# Tuning a minibinder against peroxisomal acyl-activating enzyme 5

The target was a rosid protein annotated as related to peroxisomal acyl-activating enzyme 5, possibly a single domain of it. The binder was a 64-residue minibinder.

Target sequence: MEELKPMPPSSCPLTPLGFLERAATVYGDCPSIIYNNTTYTWSHTHRRCLKVASSLSSNGIRPGHVVSVVAPNVPAMYELQFAVPMSGAILNNINTRLDARTISIILRHGESKLVFVDYLSLDVIREALSLFPPETPCPTLVVITEDEEEAPPPSLSVDVCTYESMVERGDPEFKWVQPQSEWDPVV

Starting binder: GHLFLDFSEFDDDEFMLRPFADSGRGDFRFNFPDGYSAVFDAENDRVSLYDPDGNLLMRHDFDN

The predicted pose of the binder on its target:
């Protein structure tokens, strides 16, 4: 799998978080995401990202921790591109088409503390975690589901929370700060 | 793994397609603040990028 390559432009690029703040401020009422029959605005997307970042912090995720995402192109995938950096964590996107053995290696090598996983990939992720050595701590799982109650969550009741529960419990007033010293390795 | 997304321009189409490594569970449109949009067609397993005037800039068919 090929990871995204950052490509700094010749102009002064905005960070992902600055991009989201500008989008919410300037284009707040404009559509950000249209998924099936649901339209989100940039102000709604911004609010949801703040709530998820708050919930990551409340669940013990600290700056420098790795948070992995295994999801197809659904609204949560794009929200997490902003929310994980907002929490101070390092975002690690993992392709849903990788096999369990490869995912297990990626999760262990990256030392992921938490994994957001789409419900369609839950079985593969559980298999990947079963391959961890006994002494290796496993990441916390957060399952991305549809808003509908169609998918049966028989294994979700065993210490696994859902993405929407993190949005629901999060604080929309979460104060994120991206000091230049944190991006400059002089600290 | 370190990943830093650059949203400032669309002069690197590989960058804009990498967050879209898979098709979604349904039809999906992401509207960038500068008027560009990415449209996912779940039936055809395809993503298309449009400029602010609605012209097709690129299209990618995912392998199943």
């Amino acid at each position: 799998m090929e990871e995204l390559k950052p490509m700094p432009p010749s102009s002064c690029p905005l960070t992902p978080l600055g991009f989201l703040e500008r989008a919410a401020t300037v284009y707040g009422d404009c559509p950000s995401i249209i998924y099936n029959n649901t339209t989100y605005t940039w102000s709604h997307t911004h609010r949801r990202c703040l709530k998820v970042a708050s919930s990551l912090s409340s669940n013990g995720i600290r700056p420098g921790h790795v948070v992995s995402v295994v999801a197809p192109n659904v609204p949560a995938m794009y929200e997490l591109q902003f929310a994980v950096p907002m929490s101070g964590a390092i975002l690690n996107n993992i392709n849903t088409r990788l096999d369990a053995r490869t995912i297990s290696i990626i999760l262990r090598h990256g030392e992921s503390k938490l994994v957001f996983v789409d419900y369609l990939s839950l079985d593969v992720i559980r298999e990947a975690l079963s391959l961890f050595p006994p002494e290796t701590p496993c990441p916390t799982l957060v399952v991305i589901t549809e808003d509908e109650e169609e998918a049966p969550p028989p294994s979700l009741s065993v210490d696994v929370c859902t993405y929407e529960s993190m949005v629901e419990r999060g604080d929309p007033e979460f104060k994120w700060v991206q000091p230049q010293s944190e991006w400059d390795p002089v600290v | 793994g370190h990943l830093f997304l650059d949203f400032s321009e669309f002069d690197d189409d590989e960058f804009m397609l990498r967050p879209f490594a898979d098709s979604g569970r349904g039809d999906f449109r992401f509207n960038f603040p500068d008027g560009y949009s990415a449209v996912f067609d779940a039936e055809n397993d395809r993503v298309s990028l449009y400029d602010p005037d609605g012209n097709l800039l690129m299209r990618h068919d995912f392998d199943n």

The target's site included a strand running from S32 to Y35, hydrophobic helical residues such as F19, W42, M77, Y78 and F82, polar loop residues such as N73 and T96, and the acidic D118 and E146. All structures and binding changes here were computed from modelled interfaces, not measured.

Each variant was compared with the template, meaning the best design up to that point. Target residues are labelled as such, and all others belong to the binder.

## 1. G1H and F20H

G1H with F20H was predicted to weaken binding. G1 had no stable contact, while F20, in the first helix, lay against target N73 and Y78. Histidine is smaller and more polar than phenylalanine and may have suited that surface less well, but the variant could not be placed reliably enough to tell.

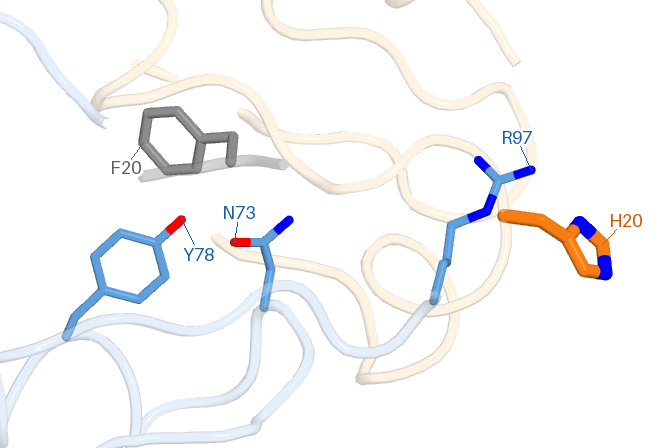
F20H overlaid on the template's pose near target N73, Y78 and R97, with the old side chain gray, the new one orange and target residues blue. Throughout, dashed lines are the polar contacts of just the one model drawn; the description keeps to bonds found in a majority of the models.

## 2. P19L and F32I

Predicted affinity decreased sharply with P19L and F32I. The backbone of helix residue P19 had hydrogen-bonded to target Y78, and F32, on the first strand, had rested on target F19. Removing proline's constraint or trading a flat ring for a branched chain could each have disturbed the fit. No dependable pose emerged, and the starting design remained the template.

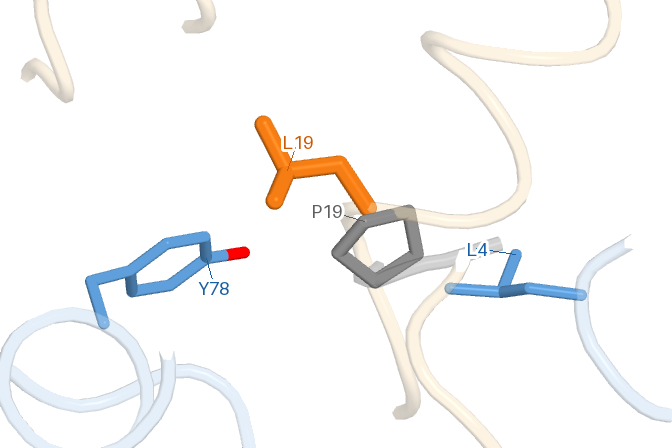
P19L overlaid on the template's pose, with target L4 and Y78.

## 3. F15Y and R29Q

The variant carrying F15Y and R29Q outperformed the template in silico. Q29 kept the arginine's backbone hydrogen bonding and packing with target I34, as expected for strand pairing, which relies on main-chain atoms. Helix position 15 had no persistent contact with either ring. The binder shifted and F30 lost its packing on target I33, so the contacts did not explain the gain. Both substitutions were carried forward.

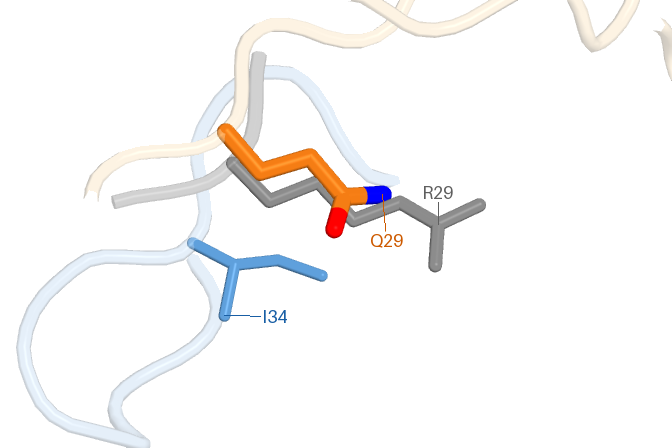
R29Q beside target I34.

## 4. F20M and F40Y

Together, F20M and F40Y were predicted to destabilize the complex severely. F20 had leaned on target Y78, and F40, on the second strand, on target N73. Methionine gives up a rigid ring, while tyrosine adds a hydroxyl that needs room and a partner. With the binding mode uncertain, neither could be singled out.

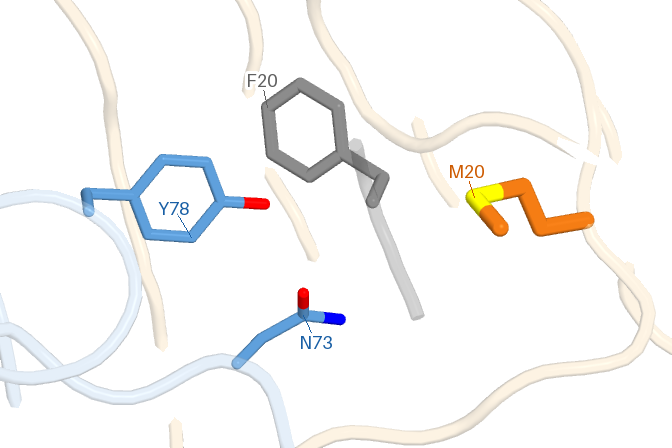
F20M superimposed on the template's pose near target N73 and Y78.

## 5. S8E and D12M

S8E plus D12M was predicted to boost binding. Neither original helix residue had a lasting contact, nor did E8, but M12 settled against target F19. A flexible nonpolar chain suits an aromatic surface better than a carboxylate does, which may have contributed.

As the binder moved, F10 also reached target F19, Y15 met target F82, and R18 hydrogen-bonded to target Q81. H2 left target N95, M16 left target P16, and P19 lost its bond to target Y78. This variant became the template.

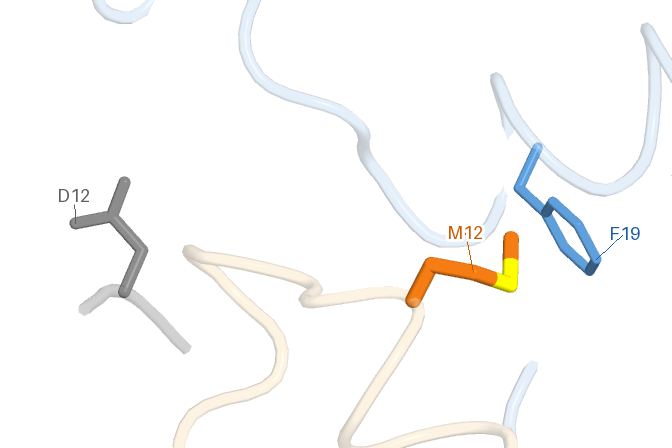
D12M next to target F19, with the previous binder laid onto the new pose.

## 6. L5S and P33Y

With L5S and P33Y, predicted affinity fell steeply. Loop residue P33 had nestled against target F19, Y27 and W42, with a backbone hydrogen bond to that tyrosine. The bulkier Y33 touched target F19, R22, A23 and Y27, but lost the bond and the tryptophan contact. The F10, Y15 and R18 contacts gained in variant 5 also disappeared, although Y15 and M16 found new ones.

The ring may have been too large for the spot. Position 5 had no regular target contact either way, but serine there could have loosened the binder's own helix packing.

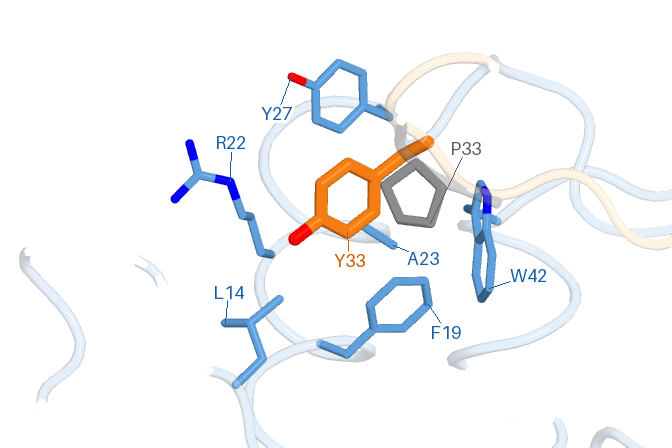
P33Y among target L14, F19, R22, A23, Y27 and W42.

## 7. F7R and D27A

F7R combined with D27A underperformed by a wide margin in silico and gave no trustworthy pose. Helix residue F7 had sat on target P16 and P85, a nonpolar surface that offers little to a charged arginine. Loop residue D27 had bonded to target N36 through its backbone. Alanine could do that in principle, although the aspartate may have helped shape the loop.

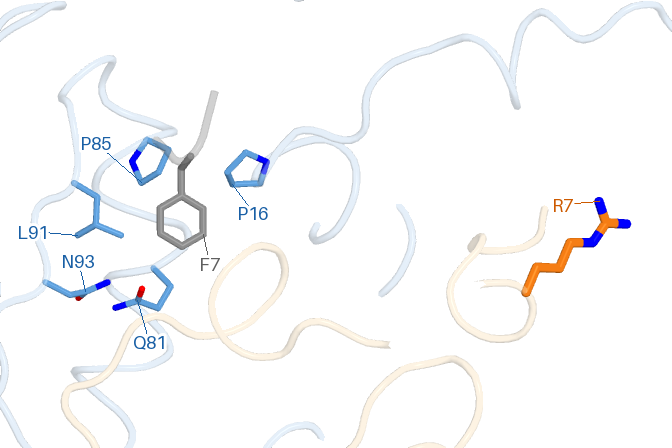
F7R overlaid on the template's pose, with target P16, Q81, P85, L91 and N93.

## 8. F10I and Q29R

F10I and Q29R left predicted affinity essentially unchanged. F10 had lain across target L14, T15, P16 and F19 and made a main-chain bond with target L14, whereas I10 held no consistent contact. R29 paired with target I34 just as glutamine had, and R18 lost its bond to target Q81 as the pose shifted.

The ring at position 10 therefore looked dispensable, unless the two substitutions offset each other. The template stayed as it was.

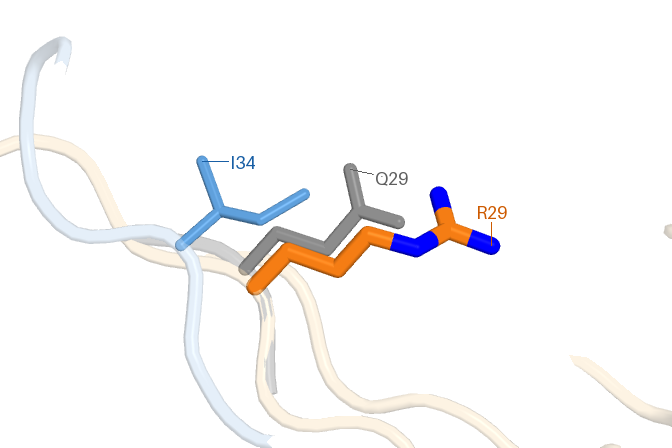
Q29R beside target I34.

## 9. L3V and P33S

L3V with P33S was predicted to diminish binding greatly, and the model could not settle on a pose. Helix residue L3 had only grazed target N92 and N93. Serine lacks the rigid, nonpolar ring that P33 set against target F19, Y27 and W42, a plausible cause, though valine's poor helix propensity might also have mattered.

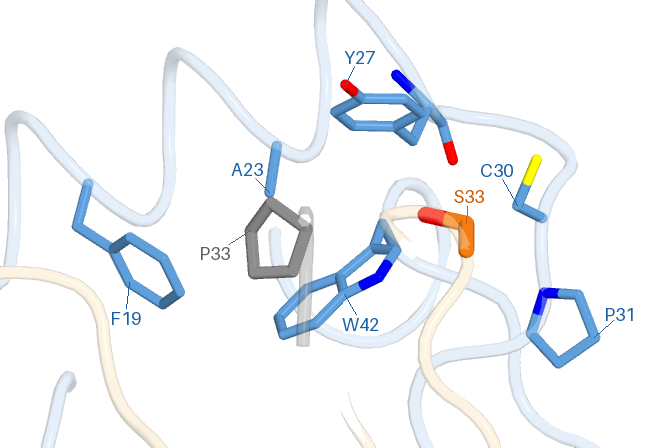
P33S overlaid on the template's pose near target F19, A23, Y27, C30, P31 and W42.

## 10. R25V and F62V

A large decrease in predicted affinity followed R25V and F62V. Loop residue R25 had stretched along target P72, V74, Y119 and L120 and formed salt bridges with target D118 and E146. Valine has neither that reach nor the charge. F62, near the C-terminus, had merely brushed target R97, so losing the arginine seemed the likelier cause, although no reliable structure was available to check.

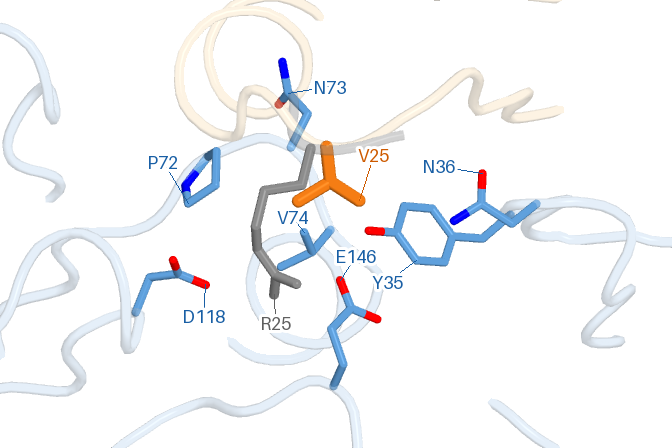
R25V overlaid on the template's pose, with target Y35, N36, P72, N73, V74, D118 and E146.

## 11. R25H and P33W

R25H and P33W were predicted to weaken binding drastically, with no convincing placement on the target. Histidine is short and mostly neutral, a poor stand-in for an arginine bridging to target D118 and E146. Tryptophan put a very large ring where proline had fitted against target F19, Y27 and W42. Either could have been enough.

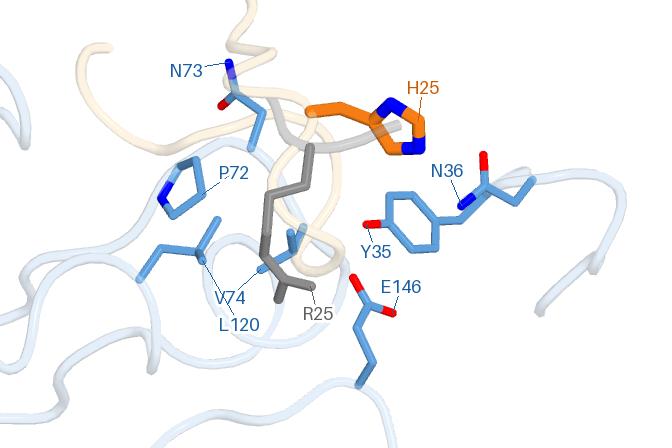
R25H overlaid on the template's pose, with target Y35, N36, P72, N73, V74, L120 and E146.

## 12. F10L and D11A

The pair F10L and D11A was predicted to strengthen binding. Like isoleucine earlier, L10 gave up the phenylalanine's contacts with target L14, T15, P16 and F19. A11 lightly touched target P16, where aspartate had made no stable contact. In the shifted pose, F30 gained packing on target M77, while R18 lost its bond to target Q81 and P33 left target Y27.

Leucine and alanine both favor helices, and alanine removed a charge near a nonpolar patch, so the helix may have seated better. Both substitutions entered the template.

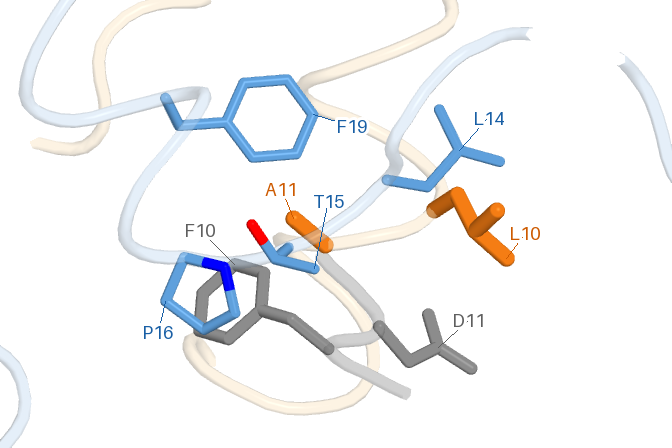
F10L and D11A near target L14, T15, P16 and F19, with the previous binder laid onto the new pose.

## 13. F20M and N31V

F20M paired with N31V was predicted to destabilize the complex substantially. F20 no longer had a regular contact in this template, whereas M20 reached target N73 and Y78. On the strand, V31 kept the pairing with target S32, added packing on target P31 and I34, and bonded through its backbone to target W42. It lost the asparagine's bond to the target P31 backbone, along with a main-chain bond to target Y78.

Despite new contacts elsewhere, Y15 left target F82, and R18 left target M77 and N93. The added packing apparently did not repay these losses.

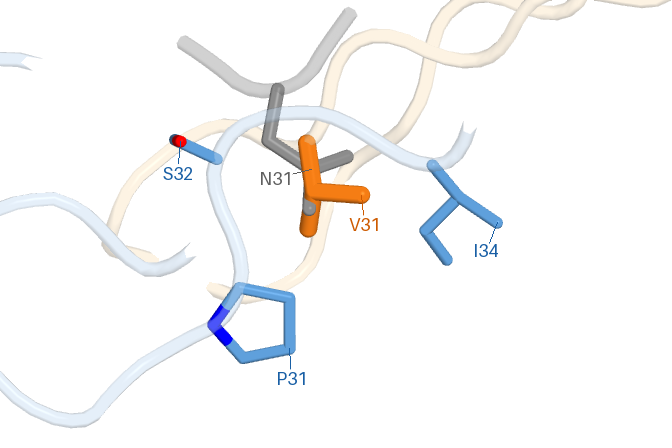
N31V beside target P31, S32 and I34.

## 14. P19L and S23Q

Predicted affinity dropped heavily with P19L and S23Q. L19 rested on target Y78 and Q81 but lacked proline's backbone bond to target N73. Loop residue Q23 kept serine's bonds to target N73, and its longer side chain added a hydrogen bond to target T96 and contact with target R97.

The helix was repositioned, however. Y15 traded packing on target Q81 and F82 for a hydrogen bond to the former, and R18 left target M77. That rearrangement may have outweighed the local gains.

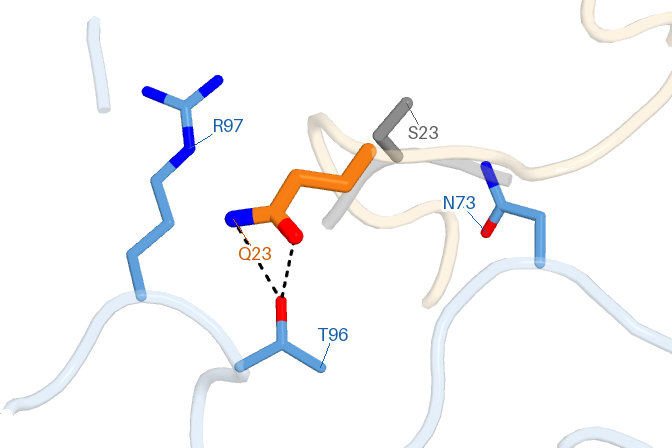
S23Q with target N73, T96 and R97.

## 15. P19L and F20M

P19L with F20M underperformed in silico, though less severely than the two preceding variants. L19 packed against target M77, Y78 and Q81. The backbone bond to target N73 passed from position 19 to M20, which also engaged target Y78. Once more, Y15 lost target F82 and R18 lost target M77 and N93, suggesting that extra hydrophobic contact here came at the cost of the helix's placement.

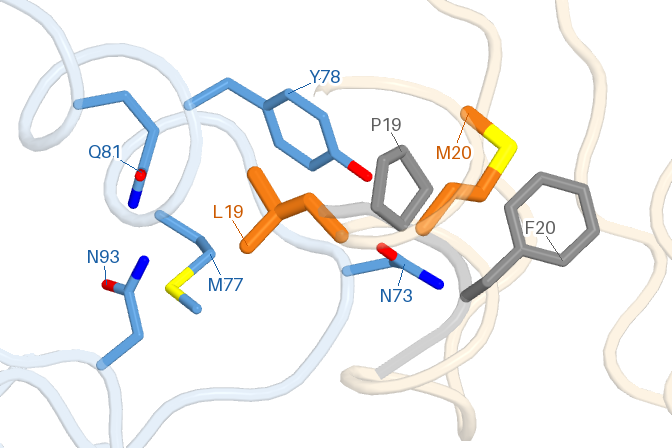
P19L and F20M among target N73, M77, Y78, Q81 and N93.

## 16. G26Y and E43D

G26Y and E43D were predicted to diminish binding markedly. Loop position 43 had no sustained contact with either acid. G26 had just skimmed target Y35 and N36, and tyrosine packed against both. Meanwhile, S23 lost a backbone bond to target N73, and R25 slid off target P72 and V74. Glycine allows turns that other residues resist, so replacing it may have distorted the loop presenting R25.

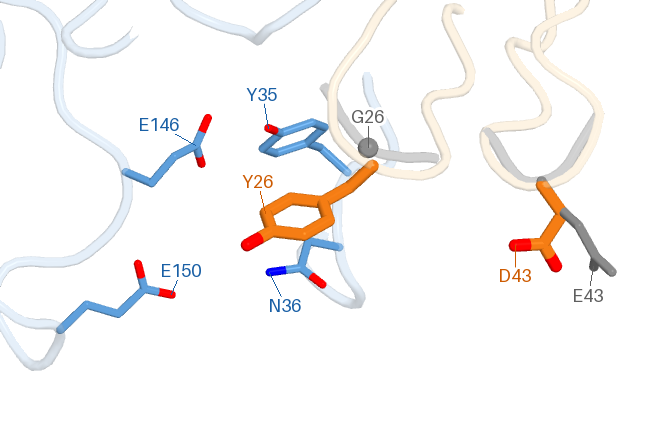
G26Y and E43D, shown with target Y35, N36, E146 and E150.

## 17. S23Q and N31V

The combination of S23Q and N31V underperformed heavily in silico. Q23 again reached target T96 and R97, and V31 again exchanged the bonds to target P31 and Y78 for extra packing and a bond to target W42. M12, M16 and P19 gained contacts, but Y15 parted from target F82 and R18 from target M77 and N93. As before, the displaced helix was a possible explanation.

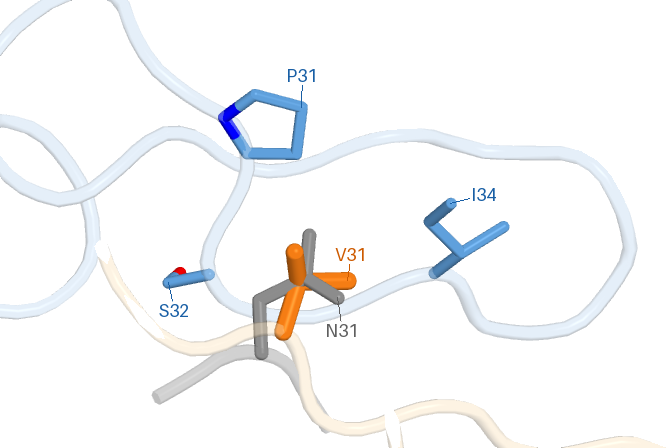
N31V against target P31, S32 and I34.

## The best design

Variant 12 was the overall best, carrying S8E, F10L, D11A, D12M, F15Y and R29Q. It far outperformed the starting design in silico, and its interface was predicted with confidence.

Final binder: GHLFLDFEELAMDEYMLRPFADSGRGDFQFNFPDGYSAVFDAENDRVSLYDPDGNLLMRHDFDN

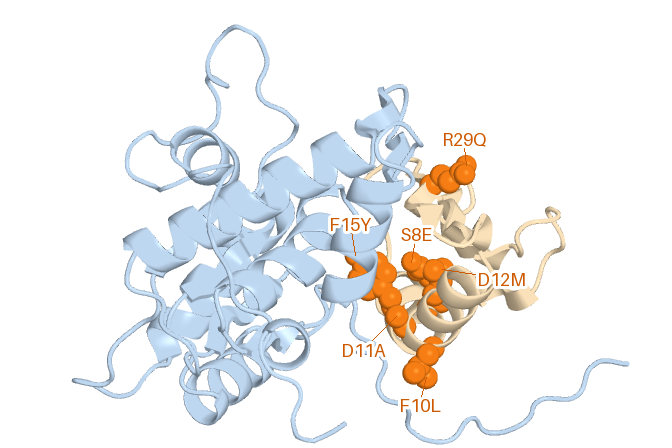
The whole final complex, with the target pale blue, the binder pale orange and side chains that differ from the start as orange spheres.

## What the predictions favor at this site

On the helix, the predictions favor an aromatic Y15 against target Y78, Q81 and F82, and a long, polar R18 reaching target M77 and N93. Nearby, P19 and S23 bonded to target N73 through their backbones, and D22 bonded to target T96. The following loop appears to need a long, positive R25 for target D118 and E146, with a flexible G26 beside it.

Along the target strand, the models favor backbone pairing from D27, Q29 and N31 to target N36, I34 and S32. Position 29 accepted glutamine or arginine, while F30 supplied a hydrophobic ring for target I33, M77 and Y78, and N31 a small hydrogen-bonding amide. Nonpolar, helix-friendly residues at positions 10 to 12 accompanied predicted gains.

The predictions argue against replacing P19, F20, R25 or P33, putting a charge at position 7, adding bulk at 23 or 26, or using valine at 31. Because substitutions always came in pairs, these individual assignments remain inferences. Most consistently, new local contacts failed to improve predicted binding when the accompanying shift pulled Y15, R18 or R25 away from their partners.